Nanobody mutations against a BSD domain-containing protein

The starting design was a 121-residue nanobody (VHH), modelled with all three CDR loops against a BSD domain-containing protein from Prymnesiophyceae. All structures and effects described here are predictions from a model, and none has been tested in the laboratory.

Target sequence: MGSEHSVFLPPWEAETEAEKARADDFRAAVKSLSNSTANFLVPHVLSSDPAFTWDWVEHRPFAEAAYQSDERLTKLIPRLVPSRISEEDFWRNYFSHVFAVKRRFEAEAAAPEPSDVAPSCSSAASGAGV

Starting nanobody: QVQLVESGGGLVQAGDSLRLSCAASGLTVSTSVMGWFRQAPGREREFVASITYSGRTTYGTDSVKGRFAISRDNAKNTMYLQMNSLKPEDTAVYYCAARRASPVGTRYGYWGQGTQVTVSS

Co-folded model of the target and the binder:
């Protein structure tokens, strides 16, 4: 009884400062993952990165939050699970792609490479004396 | 605003048992990943045990797994570490740690002050 207020938000809800600074872009990037079945049948290449950690028991509440909040997931799961892929692997693959989006947002928020990036104001480079 | 307060440490003899408690405020144990770490003098902090919000437990070594048991009481917002068959090498400061649930694994961000466990031979 009482209203449920889940602390397990869908993965498209911004968590880090980098994600919050671009929350609409982040939400769109994560939600677009459900537009392709490949994102559920094929793990992202970064799933082999040691920083990607997977524990189905730990991730299940987030998977449930995503499932309840995204119509495409609601329609997609019965078509693929269990006939094409196990429920755990479906979600592992999905979260490996979520990991890649989150990694990209962190990388884009990091200080720009002064030597590799498009030309920028030279005064910005000289101001690095902290 | 998150506080983790350990208790239950002390001086015991080899073979004795102790139960550590970690009382949490400002976060909810039942929706967090809770862990125990320990650090002996001159050594790196090491992982002892964790319990996730679904109740799944993980232990750092086989020696610990056979002797220690992590648990929680969600109604009291408290985590426990039952330590049995204590050995002098278990001597350390034991820290309660927590991290919020996240769709991608994160580091433990909240730490208690530690409680000393000393096991004499």
């Amino acid at each position: 009884m009482g209203s449920e207020h889940s602390v397990f938000l869908p993965p498209w809800e911004a968590e880090t400062e980098a994600e919050k600074a671009r929350a609409d872009d982040f939400r769109a990037a994560v939600k677009s993952l459900s537009n392709s079945t490949a994102n559920f049948l094929v793990p992202h290449v970064l799933s082999s990165d040691p920083a990607f950690t997977w524990d189905w028991v730990e991730h299940r509440p987030f998977a449930e939050a995503a499932y309840q909040s995204d119509e495409r997931l609601t329609k997609l799961i019965p078509r693929l699970v269990p006939s094409r892929i196990s429920e755990e692997d479906f979600w592992r693959n999905y979260f490996s792609h979520v990991f890649a989006v989150k990694r990209r947002f962190e990388a884009e928020a990091a200080a720009p490479e002064p030597s590799d990036v498009a030309p920028s104001c030279s005064s910005a480079a000289s101001g690095a004396g902290v | 605003q998150v506080q983790l307060v350990e208790s239950g440490g002390g001086l015991v003899q080899a073979g004795d048992s102790l139960r550590l408690s970690c009382a949490a405020s400002g976060l909810t144990v039942s929706t967090s990943v809770m862990g125990w770490f320990r650090q002996a003098p001159g050594r790196e902090r090491e992982f002892v045990a964790s319990i996730t919000y679904s109740g799944r437990t993980t232990y750092g070594t086989d020696s610990v797994k056979g002797r220690f048991a992590i648990s929680r009481d969600n109604a009291k917002n408290t985590m426990y570490l039952q330590m049995n068959s204590l050995k002098p090498e278990d001597t350390a400061v034991y820290y309660c740690a927590a991290r919020r649930a996240s769709p991608v694994g994160t580091r433990y961000g909240y730490w208690g002050q530690g409680t000393q466990v000393t096991v004499s031979s």

Residues are numbered sequentially along each chain, without an antibody numbering scheme. In CDR1, Thr31 rested on target Val7. In CDR2, Tyr53 lay against target Phe8 and Glu58, while Arg56 paired with target Asp55. CDR3 supplied a salt bridge from Arg99 to target Glu58, then ran from Ala101 to Val104 across a largely aromatic surface that included target Phe8, Phe62, Phe95 and Phe99. Each step mutated the running best, initially this design, and was compared with it.

The first step, S54I in CDR2, was predicted to weaken binding. Ser54 had only grazed target Val57, and with isoleucine the nanobody could not be placed reliably. So slight a contact explains little, though a branched, nonpolar side chain may fit poorly in this part of the loop.

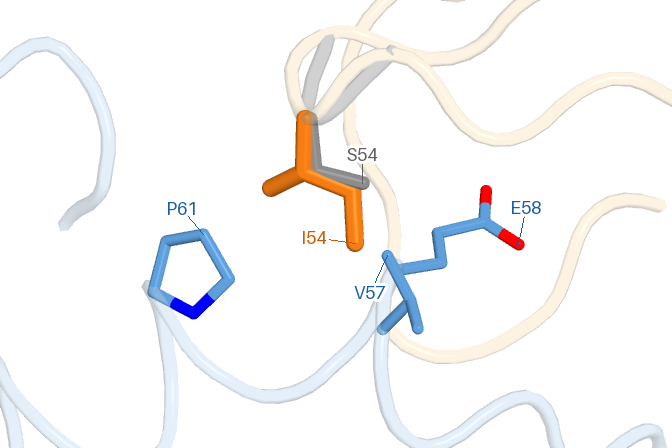
S54I laid onto the earlier pose near target Val57, Glu58 and Pro61, with the old side chain gray, the new one orange and target residues blue. Here and below, any dashes link polar atoms that lie close in one sampled model; the description keeps to bonds found in a majority of the models.

Following R56W+P103Y, the nanobody was expected to bind less tightly. Arg56 had paired with target Asp55 and leaned on Val57. Pro103 had nestled among target Pro11, Glu15, Phe62 and Phe95, its backbone hydrogen-bonded to His59. No dependable pose remained, and either the lost charge or the bulky replacement for proline could have been responsible.

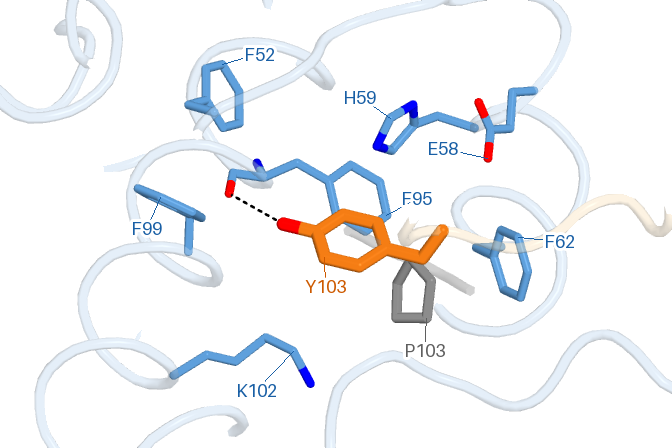
P103Y with target residues including His59, Phe62 and Phe95.

Judged against the running best, the T31K+Y53R variant had a looser predicted hold. It gave up the threonine on target Val7 and the tyrosine that covered target Phe8 and hydrogen-bonded to the Glu58 backbone, and its placement became uncertain. Losing ring-against-ring packing was a plausible cost, but the mutations were not separated here.

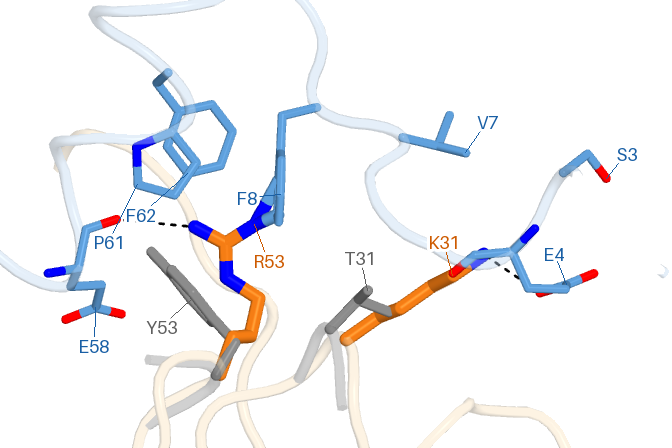
T31K and Y53R near target Val7, Phe8, Glu58 and Phe62.

With R99K in CDR3, the modelled association seemed to hold. The pose shifted, and lysine found no lasting partner where arginine had formed a salt bridge with target Glu58. That bridge therefore appeared dispensable. With no clear gain, the starting design remained the running best.

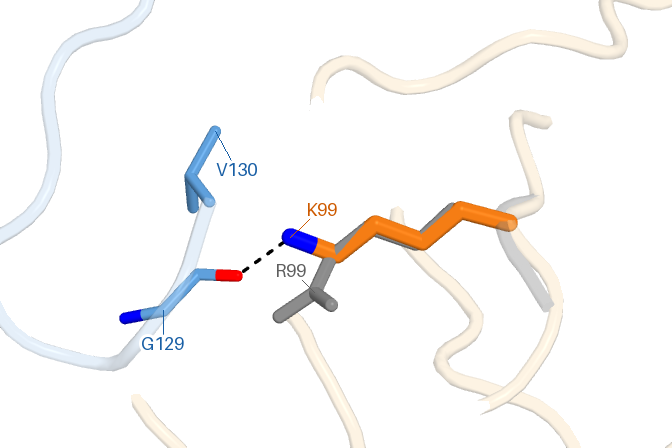
R99K near target Gly129 and Val130, with the old binder laid onto the new pose.

The A101Y variant was predicted to bind worse. Ala101 had tucked its methyl group against target Phe8 and Phe62, whereas tyrosine yielded no trustworthy pose. An aromatic neighborhood can look inviting for another ring, but this spot probably lacked the room.

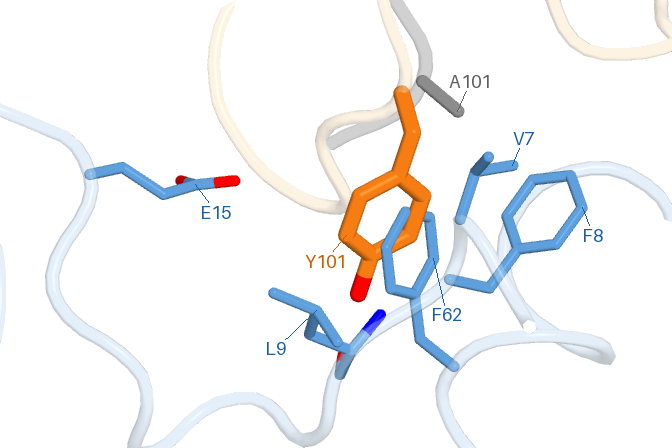
A101Y laid onto the earlier pose beside target Phe8, Leu9 and Phe62.

The computed effect of V104Y was to strengthen binding. Val104 had touched target Phe99 and Lys102. Tyrosine kept both, reached target Phe52, Phe95 and Val98, and hydrogen-bonded to the Phe95 backbone, suggesting space for a large ring with a polar tip. As the pose shifted, the nanobody's Thr52 and Ser54 gained hydrogen bonds to target Glu58, while Arg99 lost its salt bridge and Ala101 slipped off target Phe62. This variant became the running best.

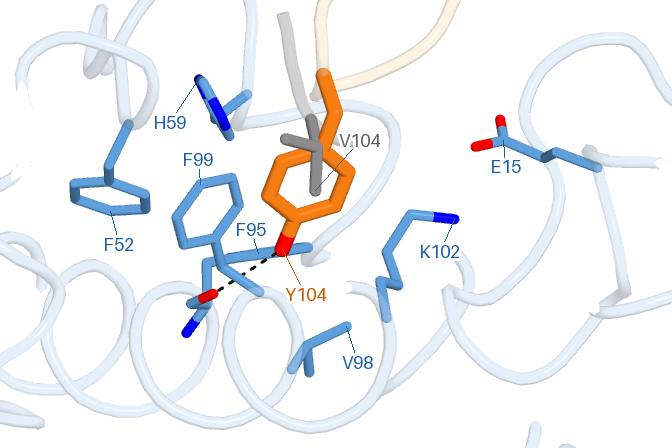
V104Y among target Phe52, Phe95, Val98, Phe99 and Lys102.

After R56S+P103D, the nanobody was expected to bind far less tightly. Arg56 by now bridged both target Asp55 and Glu58, and Pro103 sat against target His59, Phe62 and Phe95. The variant had no settled pose. Removing a positive charge beside acids and pushing a carboxylate toward phenylalanines could each have hurt.

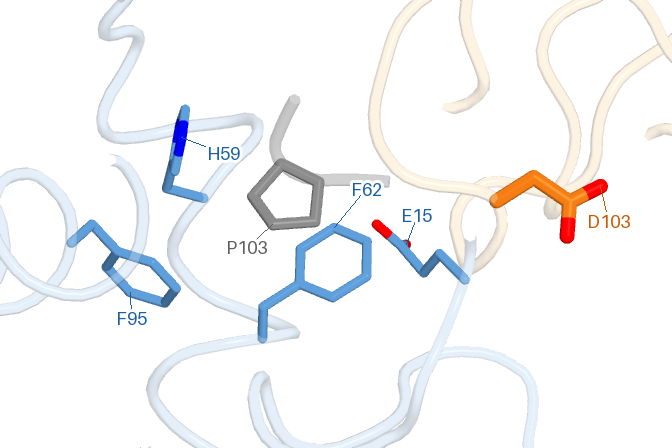
P103D laid onto the earlier pose near target Glu15, His59, Phe62 and Phe95.

The predicted hold of S54D+S102R was much looser than that of the running best. The two serines had hydrogen-bonded to target Glu58 and Glu15, respectively, and without them no convincing complex emerged. Aspartate may have repelled Glu58, and arginine, though complementary in charge to Glu15, may have been too long. Their shares of the loss were unknown.

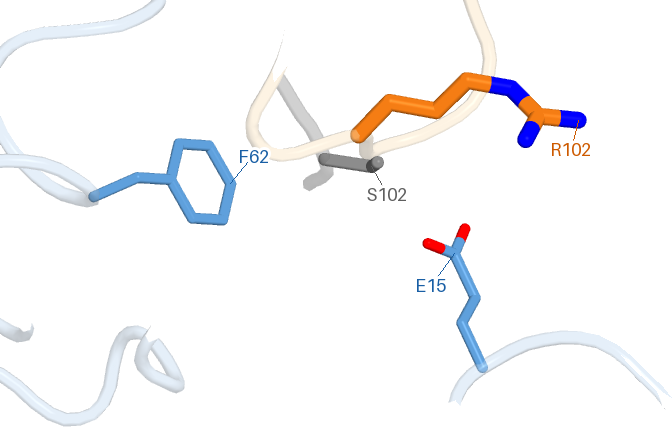
S102R beside target Glu15 and Phe62.

With R56H, the modelled association seemed to deteriorate sharply. The arginine's salt bridges to target Asp55 and Glu58 gave way to an unresolved pose. Histidine is shorter and mostly neutral, so this acidic patch probably needed a long, positively charged partner, a reading consistent with the earlier tryptophan and serine variants.

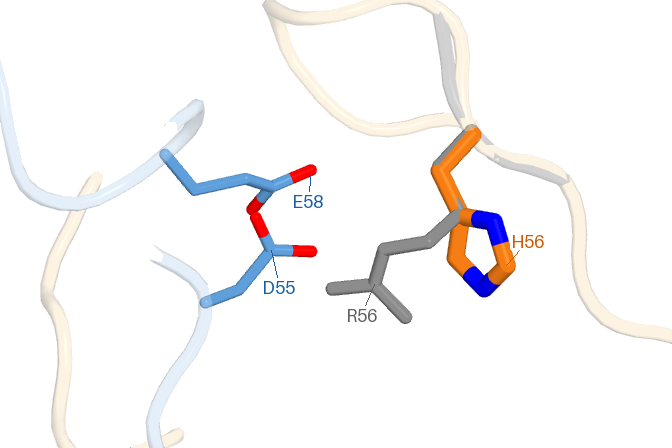
R56H laid onto the earlier pose next to target Asp55 and Glu58.

The T52Y+Y104L variant was computed to bind worse. Thr52 had hydrogen-bonded to target Glu58, and Tyr104 had spread over the hydrophobic patch around target Phe95. Leucine has neither that ring nor its hydroxyl, and tyrosine at 52 may have crowded Glu58, but the uncertain pose could not distinguish these explanations.

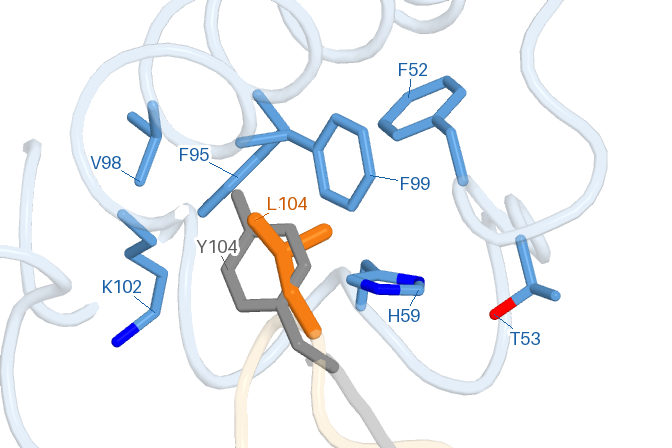
Y104L among target Phe52, Phe95, Val98, Phe99 and Lys102.

Y53W was predicted to strengthen binding. Tryptophan preserved the tyrosine's packing on target Phe8 and Glu58 and its hydrogen bond to the Glu58 backbone, and also reached target Phe62. The broader ring plausibly covered the two phenylalanines better. The nanobody's Arg100 settled onto target Leu9, although Arg56 lost its bridge to target Asp55 and Pro103 lost its His59 hydrogen bond and Phe95 contact. Y53W was carried forward alongside V104Y.

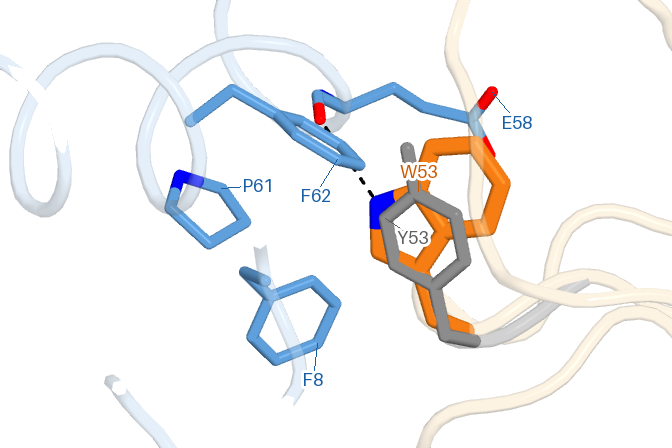
Y53W with target Phe8, Glu58, Pro61 and Phe62, the old binder laid onto the new pose.

Following A101Y+T106H, far weaker binding was expected. Ala101 had rested on target Phe8, while Thr106 had only brushed target Glu15. The variant could not be positioned with any certainty. Tyrosine at 101 had already been unfavorable alone, making crowding there the likelier cause, though histidine may have contributed.

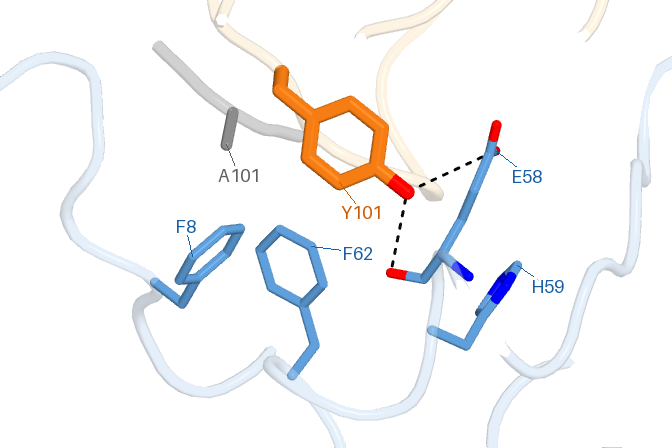
A101Y near target Phe8, Glu58, His59 and Phe62.

Against the running best, T52S+Y108I had a much looser predicted hold. Thr52 had both packed and hydrogen-bonded against target Glu58, but Tyr108 had no persistent target contact, and the variant lacked a reliable pose. The contacts did not explain so large a drop. Tyr108 may have supported the shape of CDR3.

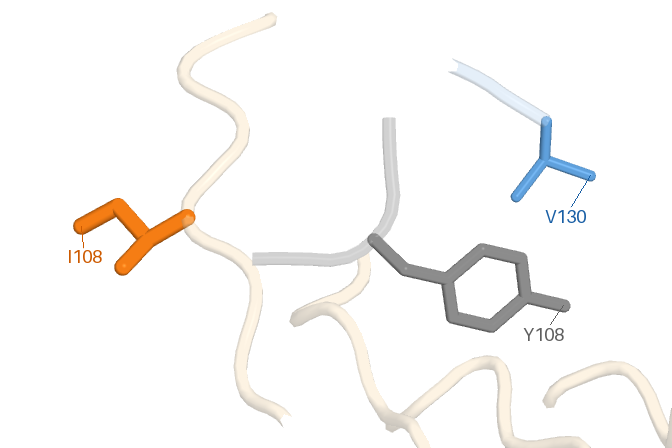
Y108I laid onto the earlier pose, with target Val130.

With W53R, the computed association seemed to deteriorate greatly. Trp53 had spanned target Phe8, Glu58 and Phe62, and arginine left no well-defined complex. Here arginine at 53 was tested alone, and the result suggested that a favorable charge near Glu58 could not replace a broad aromatic face.

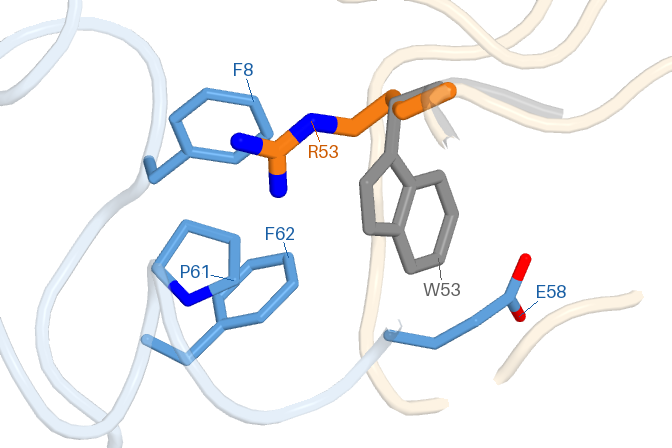
W53R beside target Phe8, Glu58, Pro61 and Phe62.

The P103N variant was predicted to bind far worse. Pro103 had pressed against target His59 and Phe62, and asparagine gave no credible placement. Proline offers a compact nonpolar surface and restrains the backbone. Asparagine, like the tyrosine and aspartate tried earlier, probably could not reproduce that combination.

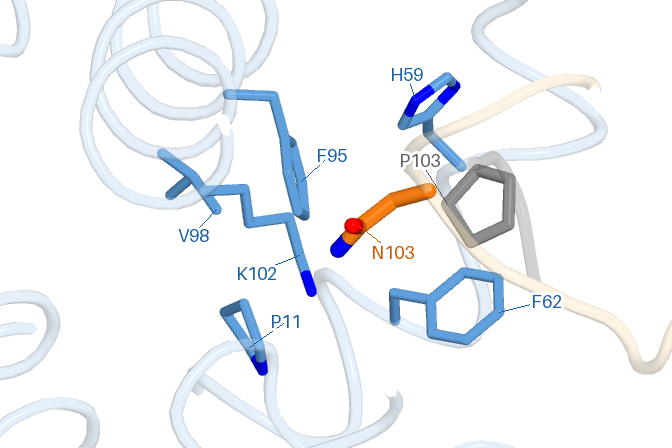
P103N among target residues including His59, Phe62 and Phe95.

The modelled effect of T52S+W53Y was to weaken binding. Ser52 kept the hydrogen bond to target Glu58 but lost the threonine's packing. Tyr53 added a hydrogen bond to Glu58 yet no longer reached target Phe62, and Arg100 left target Leu9. Arg56 traded target Glu58 for Asp55. Some CDR3 packing returned, but apparently too little to offset the smaller side chains. Because serine at 52 still allowed a defined pose here, Y108I looked more suspect in the earlier pair.

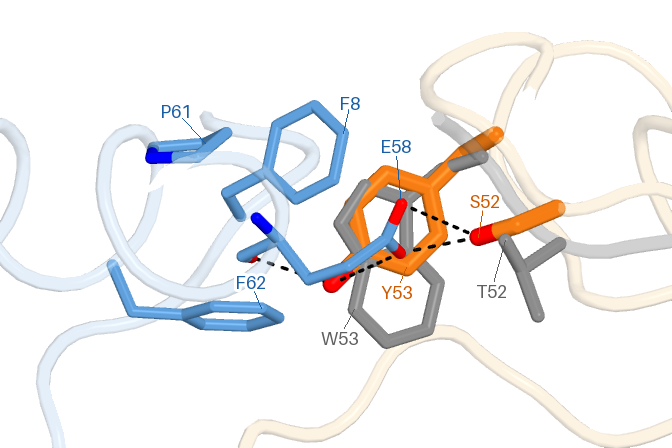
T52S and W53Y near target Phe8, Glu58, Pro61 and Phe62.

After W53M, the nanobody was expected to bind much less tightly. Methionine still touched target Phe8 and Glu58, but lost Phe62 and the hydrogen bond to the Glu58 backbone. The pose shifted, with CDR3 making new contacts to target Glu15, His59 and Phe62 while leaving Phe8 and Leu9. Hydrophobicity alone seemed insufficient at 53, where a rigid ring with a hydrogen-bond donor had done better.

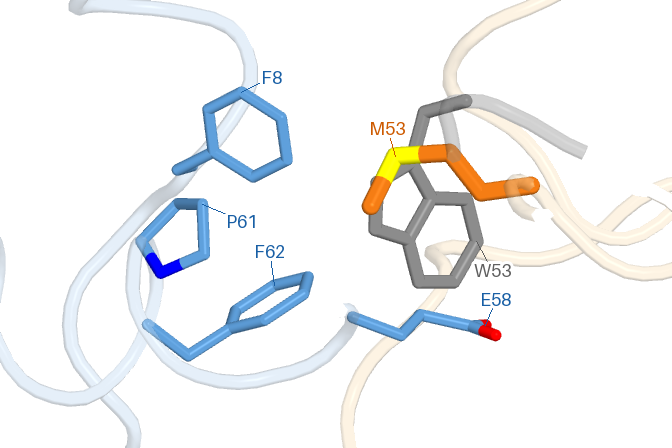
W53M beside target Phe8, Glu58, Pro61 and Phe62.

Judged against the running best, the T31R+T52R variant had a firmer predicted hold. Thr31 had packed on target Val7 and Phe8, whereas Arg31 kept Phe8 and hydrogen-bonded to the target Ser6 backbone. Arg52 turned the threonine's hydrogen bond with target Glu58 into a salt bridge. The pose shifted and engaged more of the target's N-terminal stretch: the nanobody's Val2 met His5, and the backbones of its Gly26 and Thr28 bonded to Ser3 and Ser6, respectively. Both mutations were kept, and neither could be credited alone.

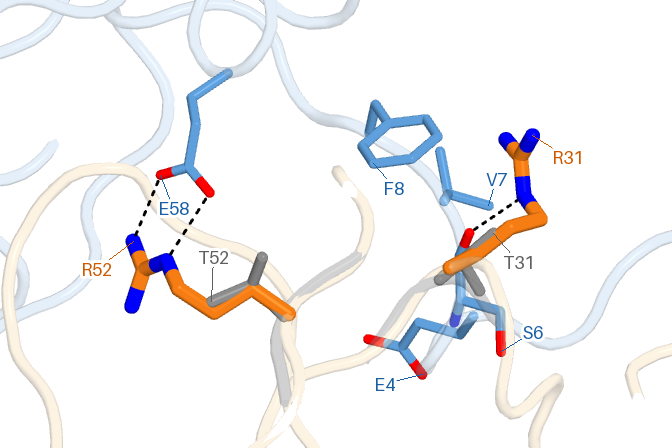
T31R and T52R with target Glu4, Ser6, Val7, Phe8 and Glu58.

That variant was the best overall. It carried T31R+T52R+Y53W+V104Y, had a confidently modelled interface, and was predicted to bind far better than the starting design.

Final nanobody: QVQLVESGGGLVQAGDSLRLSCAASGLTVSRSVMGWFRQAPGREREFVASIRWSGRTTYGTDSVKGRFAISRDNAKNTMYLQMNSLKPEDTAVYYCAARRASPYGTRYGYWGQGTQVTVSS

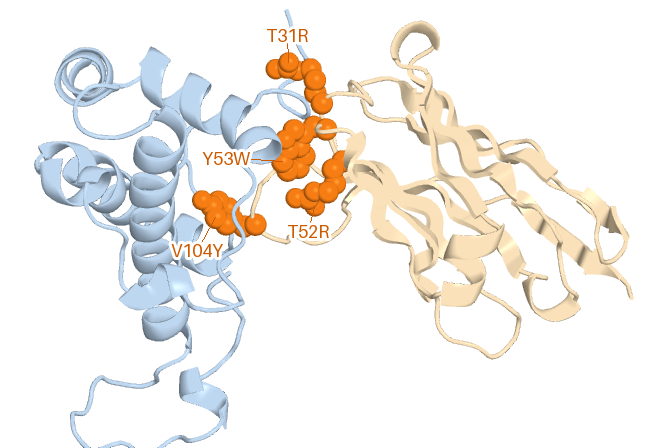
The whole final complex, with the target pale blue, the nanobody pale orange and the side chains that differ from the start as orange spheres.

For this target, the predictions favored aromatic packing flanked by positive and polar side chains. The clearest preference was for tryptophan at nanobody position 53, spanning target Phe8 and Phe62 and bonding to the Glu58 backbone. Around target Asp55 and Glu58, they favored arginine at 56, a small hydrogen-bonding serine at 54, and arginine at 52, the last supported only together with arginine at 31. That pair accompanied a wider grip on the target's N-terminal loop, which Arg100 and Tyr110 of the nanobody also contacted in the final model.

In CDR3, the predictions favored a small Ala101 against target Phe8, Ser102 facing target Glu15, and Pro103 against target His59 and Phe62. Tyrosine was preferred to valine at 104, although only its contact with target Lys102 persisted in the final pose. They argued against a ring at 101, a nonaromatic residue at 53, isoleucine at 54, and loss of either the proline at 103 or the positive charge at 56. On the weaker evidence of paired mutations, they also discouraged placing an acid beside target Glu58 or replacing the nanobody's Tyr108.